User: The target is a phage integrase SAM-like domain-containing protein from an unclassified Chryseobacterium: MKNHFLGIDEKKMTIIEIFKDHNQQMKDLIGKSFSKGTWDRYETSLRHTKEFMKWKYKVSDMDERDINPAFISNYEFWLRTVRKCANNKAKQLIHRII
The starting nanobody, numbered sequentially, is: QVQLVESGGGLVQAGGSLRLSCAASESISSFISVGWFRQAPGPEREFVATIVLRSGSTYYRNSVKGRFTISRDNAKNTVYLQMNNMKPEDTAVYYCAADRSGGLSTASDFDYWGQGTQVTVSS

The predicted pose of the binder on its target:
Amino acid sequence: MKNHFLGIDEKKMTIIEIFKDHNQQMKDLIGKSFSKGTWDRYETSLRHTKEFMKWKYKVSDMDERDINPAFISNYEFWLRTVRKCANNKAKQLIHRII
Amino acid sequence: QVQLVESGGGLVQAGGSLRLSCAASESISSFISVGWFRQAPGPEREFVATIVLRSGSTYYRNSVKGRFTISRDNAKNTVYLQMNNMKPEDTAVYYCAADRSGGLSTASDFDYWGQGTQVTVSS
């Protein structure tokens, strides 16, 4: 019965890992499905998401399973009040995780 | 009524280890997060470590990452903080806190608090 847990290496994705994977897929499609400008906005959103996690949660990264609606609300508030930024790419990507 | 009781504090030499325990009066499964905060003279309570009980994910203040480990024992309704390679700056009153709203590192997000246990690290 111990063998039931050996067949799966459950790699839990972190927020930074999800962004990096997503942004790499976009980079591979520059000039096809996305502009370089769109990719640049997602790279900026990754940086802002790292800053937000340190600002609000005092951590460098978070497990995707720990993201809740409060994360999105707090991030939206932080973008408006602290970063004063209109870039919603991070919010859109994180929202899909929930 | 939820009660959290810390134990295991005391005096330790720099480089030494202590393990703190936080015993809950009800199943810890009823909480979303259980964390440790500390207060030295002067500053506010600062985040040390949190475990999210559903996922088992652990989160640490950067200055303790690699030295401290938070863990849990559901059968004993207890959360532990193993503190290794302790430094004089770790000297503080350590508080256990729990919540049902998904708090991680902000003390005001935690609803239930213990009374604290003193940890002193001598050089």

Advisor: Every structure and effect on binding here is computed by a model rather than measured.

User: Give a verdict on S55K+Y59H+T106Y in the binder: tighter, looser, or same binding?

Advisor: Looser, by prediction. In the parent sequence, CDR2 residues S55 and Y59 both hydrogen-bond to target D66, and T106 in CDR3 grazes target K56. The mutant has no reliable pose, possibly because those two hydroxyls are gone.

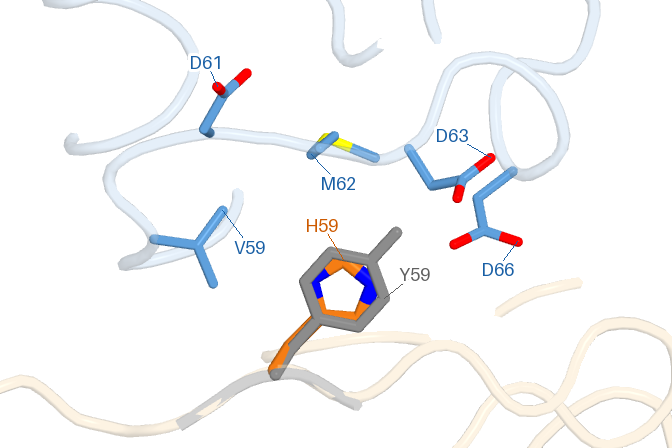
Y59H on the parent's pose near target V59, D63 and D66, with the old side chain gray, the new orange and target residues blue. In every panel, a dashed line is a polar contact in that particular model; the text follows the consensus of the predictions, so the two can differ.

User: Would I32Y+V52L+T106D hurt how this binder sticks to the target?

Advisor: No, it is predicted to help. In CDR1, I32 has no lasting contact, whereas Y32 lies against target D66 and hydrogen-bonds to its backbone. L52 keeps valine's contact with D66, and D106 is unengaged. The pose shifts, and binder S101 gains a backbone hydrogen bond to target N68. The credit is shared, and this becomes the parent sequence.

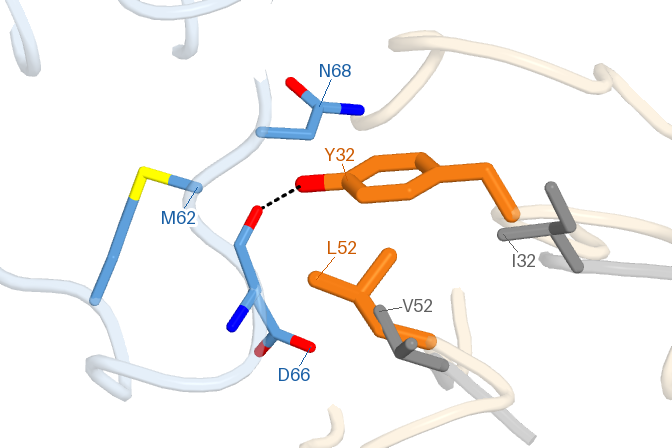
I32Y and V52L near target M62, D66 and N68.

User: Does L104I+D106T give the target a stronger partner than the parent sequence?

Advisor: Yes, a stronger one in the model. Like leucine, I104 in CDR3 rests against target Y57 and V59, a hydrophobic pairing, while T106 only brushes target K58. Such similar contacts don't explain the gain. Both mutations carry forward.

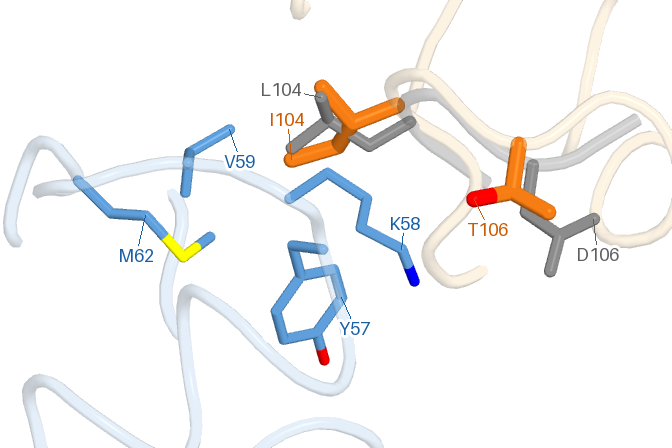
L104I and D106T near target Y57, K58 and V59.

User: Were the binder to carry L52F+D109P, how would it fare against the parent sequence?

Advisor: Likely far worse. L52 sits against target D66 and binder D109 skims target K56, but the mutant cannot be placed with confidence. Proline may distort CDR3, or the larger ring may fit poorly.

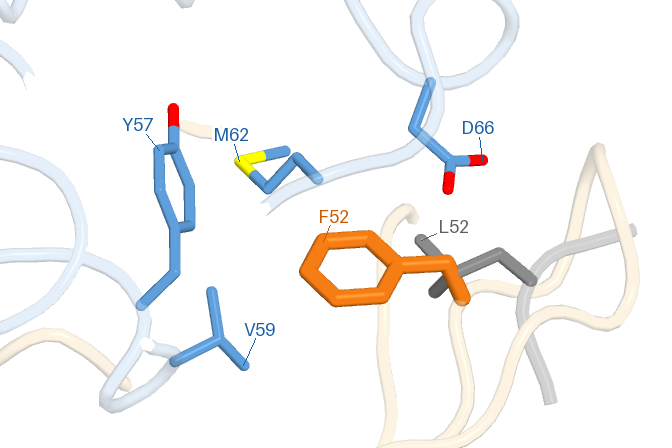
L52F near target M62 and D66.

User: What about Y32F+Y59G+I104T: tighter, looser, or the same?

Advisor: Predicted looser. F32 touches target Y57 and D66 but lacks tyrosine's hydrogen bond. G59 scarcely reaches target V59, and T104 leaves target Y57 and V59 as the pose moves. Reduced hydrophobic contact is a plausible cause.

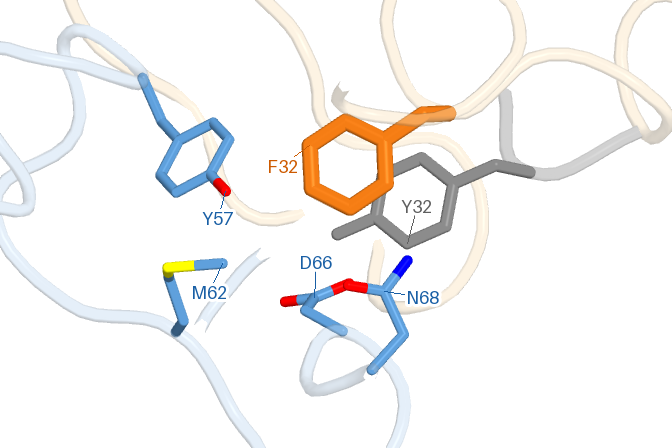
Y32F near target Y57 and D66.

User: Would Y32E+S101T+G102W hurt binding?

Advisor: Yes, it's predicted to hurt badly. Y32 bonds to target D66, S101 bonds to target N68, and G102 lies just by target Y57. No dependable pose remains. Glutamate could repel D66, and tryptophan could crowd the loop.

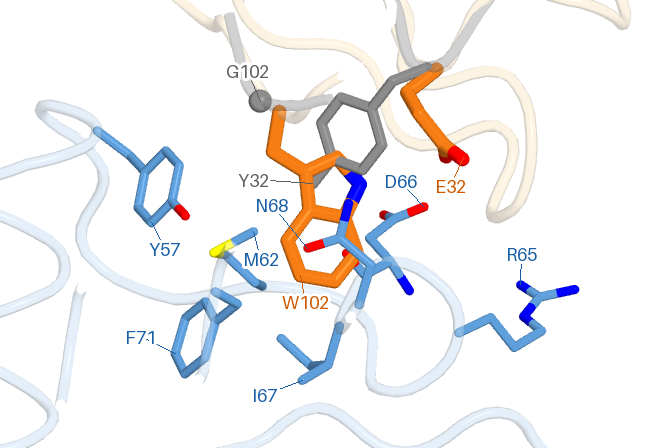
G102W and Y32E on the parent's pose near target Y57, D66 and N68.

User: Could you check whether S55D+Y59F+S101M makes a stronger partner?

Advisor: No, a much weaker one is expected. S55 hydrogen-bonds to target D66 beside D63, so aspartate would put a negative charge near two others. Y59 and S101 also contact the target, at V59 and N68, and without a credible mutant pose the blame can't be assigned.

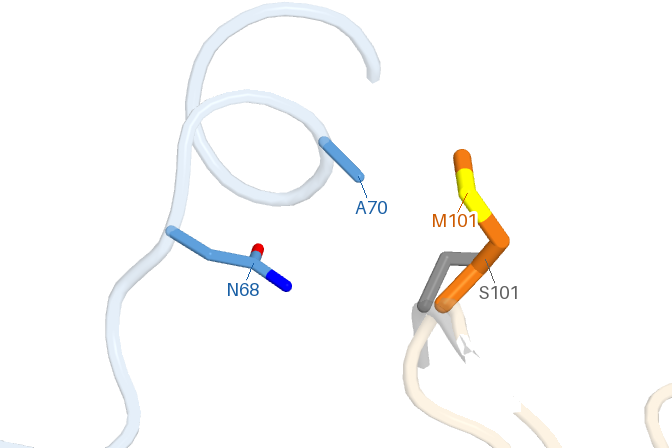
S101M on the parent's pose near target N68 and A70.

User: How would a binder with R54N+S105F+D111N fare?

Advisor: Likely worse than the parent sequence. N54 gives up arginine's contact with target R65, and position 111 stays unengaged. F105 trades a hydrogen bond to the target Y57 backbone for contact with Y57, V59 and M62. The pose shifts and binder Y32 leaves D66, so the added hydrophobic contact apparently doesn't cover the losses.

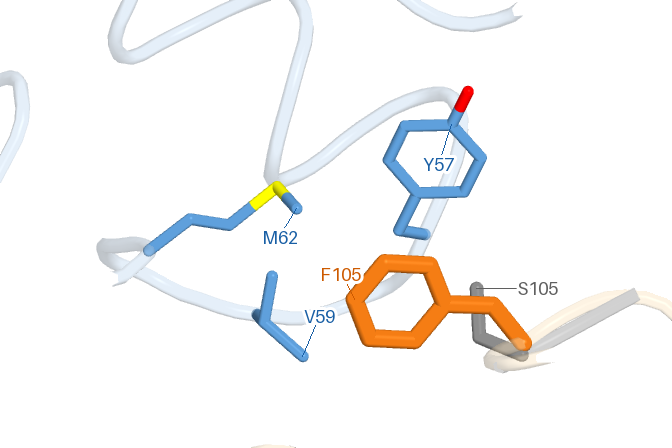
S105F near target Y57, V59 and M62, with the old binder laid onto the new pose.

User: Your verdict on L52I+T106L?

Advisor: Much looser, as modelled. L52 leans on target D66 and T106 hardly meets target K58, yet the mutant has no trustworthy pose. These modest contacts don't account for so large a drop.

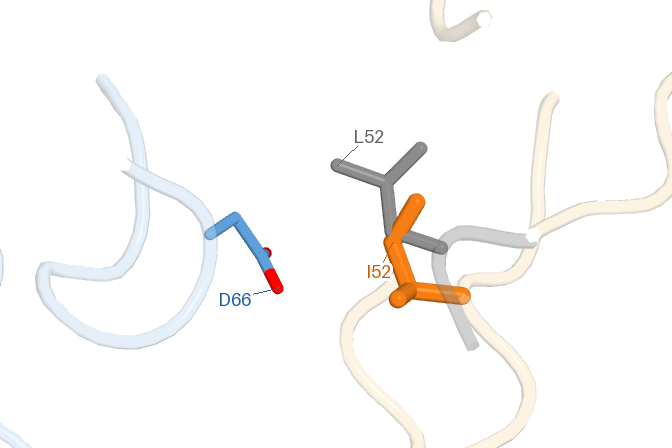
L52I beside target D66.

User: Would L52V+R54N hurt?

Advisor: Yes, severely, the prediction says. L52 and R54 lie against target D66 and R65, and shortening both leaves the pose uncertain. The starting binder docks with V52, so any cost of valine probably depends on its neighbors.

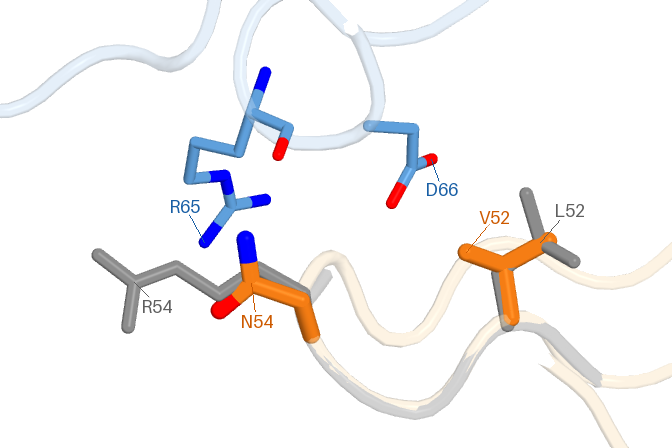
R54N and L52V on the parent's pose near target R65 and D66.

User: Is Y32K+D109T a stronger partner?

Advisor: No, it is computed to be far weaker. Lysine might seem suited to target D66, but Y32 uses that residue's backbone for its hydrogen bond. D109T also removes a negative charge near target K56. No convincing pose emerges to separate the two effects.

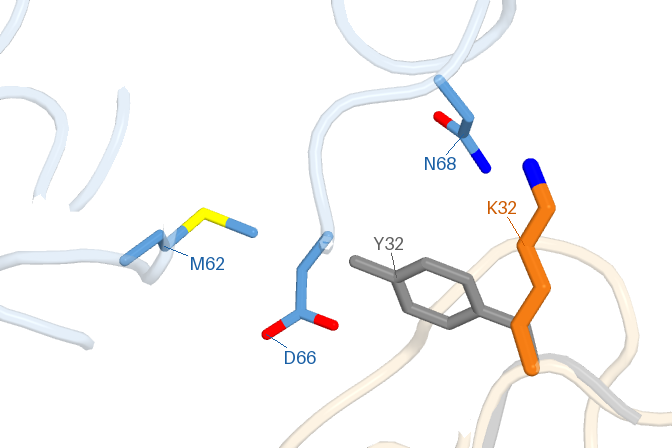
Y32K on the parent's pose near target D66 and N68.

User: Were the binder to carry S33A+T58I+I104L, how would it do?

Advisor: Likely far worse, with no settled pose. Binder S33 and T58 have no regular target contact, while I104 meets target Y57 and V59. Leucine reaches both in an earlier parent, so altered loop support may contribute.

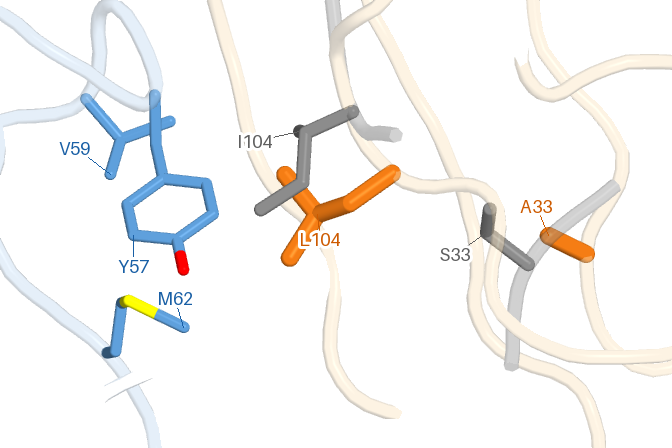
I104L and S33A, with target Y57, V59 and M62.

User: Y32N+L52I+R54L: tighter, looser, or the same?

Advisor: Far looser, by prediction. All three original side chains touch target R65 or D66, and the model finds no firm placement once they change. Disturbing that patch from both CDR1 and CDR2 may be too much.

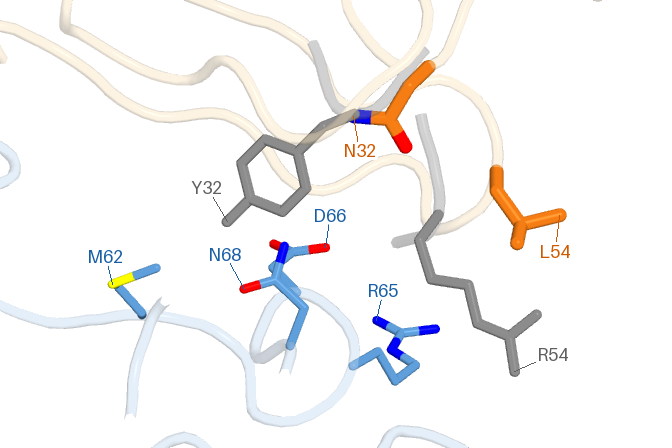
Y32N and R54L near target R65 and D66.

User: Would L52F+S101T+S105A hurt binding?

Advisor: Yes, it's predicted to hurt. F52 still meets target D66, and T101 keeps the backbone bond to target N68. A105 touches target K58 but loses the bond to Y57, while binder Y32 and R54 let go of D66 and R65. Those losses may explain the decline.

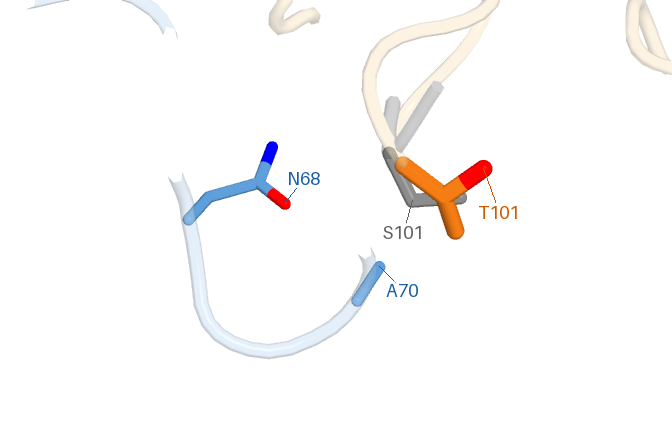
S101T near target N68 and A70.

User: Does Y32I+L52A+S105G give the target a stronger partner?

Advisor: Yes, a stronger one is predicted. I32 gives up tyrosine's contacts with target D66, and A52 only grazes it. However, G105 bonds backbone to backbone with target Y57, binder S55 regains a backbone bond to R65, and binder S57 switches its hydrogen bond from D66 to D63. Smaller side chains may let the loops seat better, though no single mutation is isolated. This becomes the parent sequence.

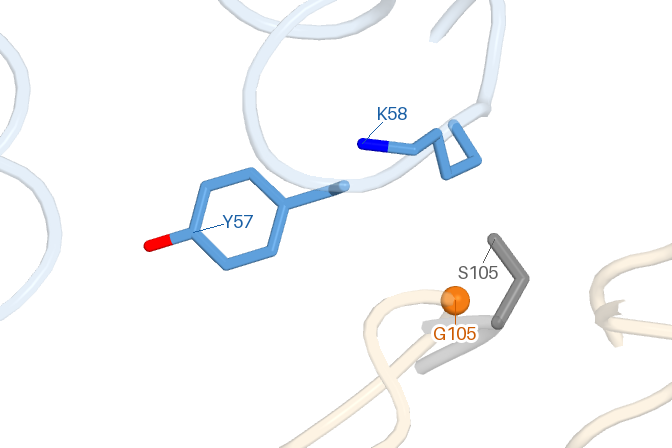
S105G near target Y57 and K58.

User: How would A52N+S57E+G105E fare?

Advisor: Likely far worse, and its pose is unresolved. E57 replaces a serine bonded to target D63, inviting charge repulsion. N52 adds bulk near target D66, and E105 may disturb glycine's backbone pairing with target Y57.

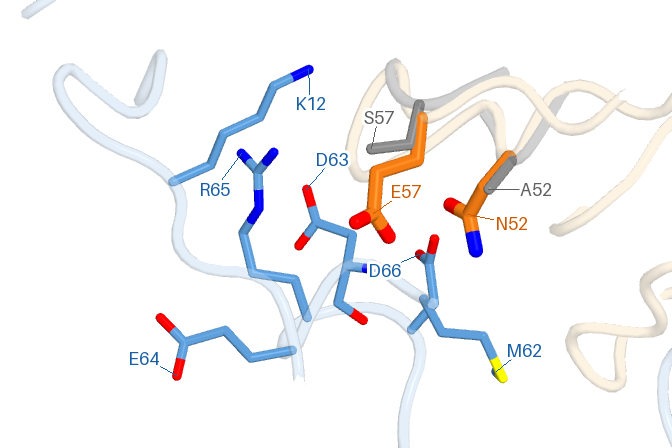
S57E and A52N on the parent's pose near target D63 and D66.

User: And the verdict on S55T+I104L+G105F?

Advisor: Looser, in the model. T55 keeps the hydrogen bond to target D66 but loses the backbone bond to R65. F105 covers target Y57, V59 and M62 without glycine's backbone pairing, and position 104 moves from Y57 and M62 to D66. In this shifted pose, binder S101 and T106 lose their bonds to N68 and K56, suggesting the ring displaces CDR3.

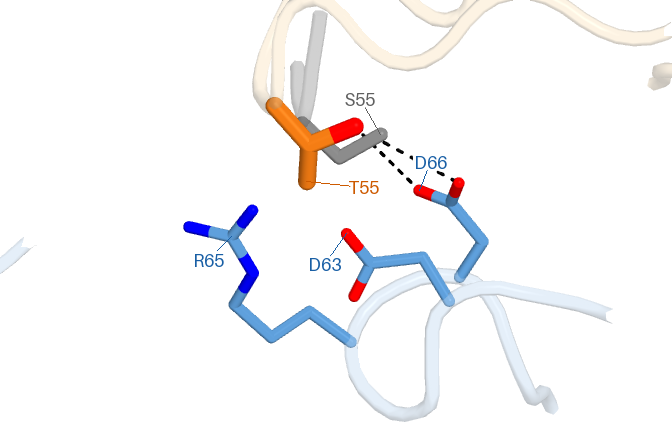
S55T near target D63, R65 and D66.

User: Which design is best overall, and what does this target want?

Advisor: The best carries V52A+L104I+S105G relative to the start: QVQLVESGGGLVQAGGSLRLSCAASESISSFISVGWFRQAPGPEREFVATIALRSGSTYYRNSVKGRFTISRDNAKNTVYLQMNNMKPEDTAVYYCAADRSGGIGTASDFDYWGQGTQVTVSS

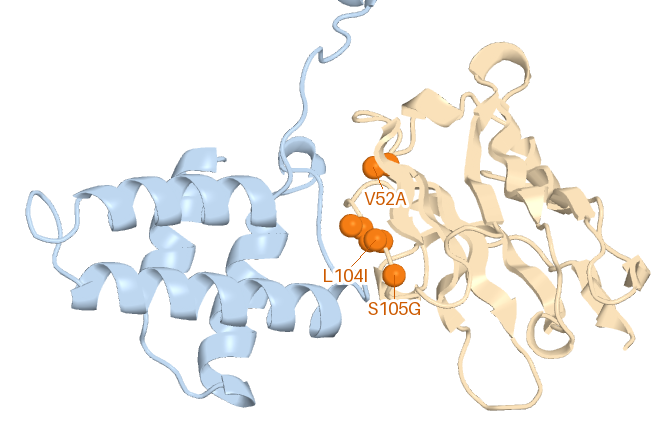
The final complex, with the target pale blue, the binder pale orange and side chains that differ from the start as orange spheres.

Its predicted binding is far better than the start's, with moderate confidence in the interface. The predictions favor hydroxyl side chains in CDR2: binder S55, S57 and Y59 hydrogen-bond around target D63, R65 and D66. They also favor hydrophobic contact from binder I104, Y59 and framework F47 across target Y57, V59 and M62.

In CDR3, binder G105 pairs with the target Y57 backbone, S101 bonds to N68, and T106 and D109 hold K56 through a backbone-directed hydrogen bond and a salt bridge. The best design has small residues at 52 and 105 and does without tyrosine at 32.

The predictions disfavor mutants with acidic residues near target D63 and D66, phenylalanine at binder 52 or 105, or replacements for binder Y59 or D109. Every mutant combines several mutations, so these single-position preferences remain inferences.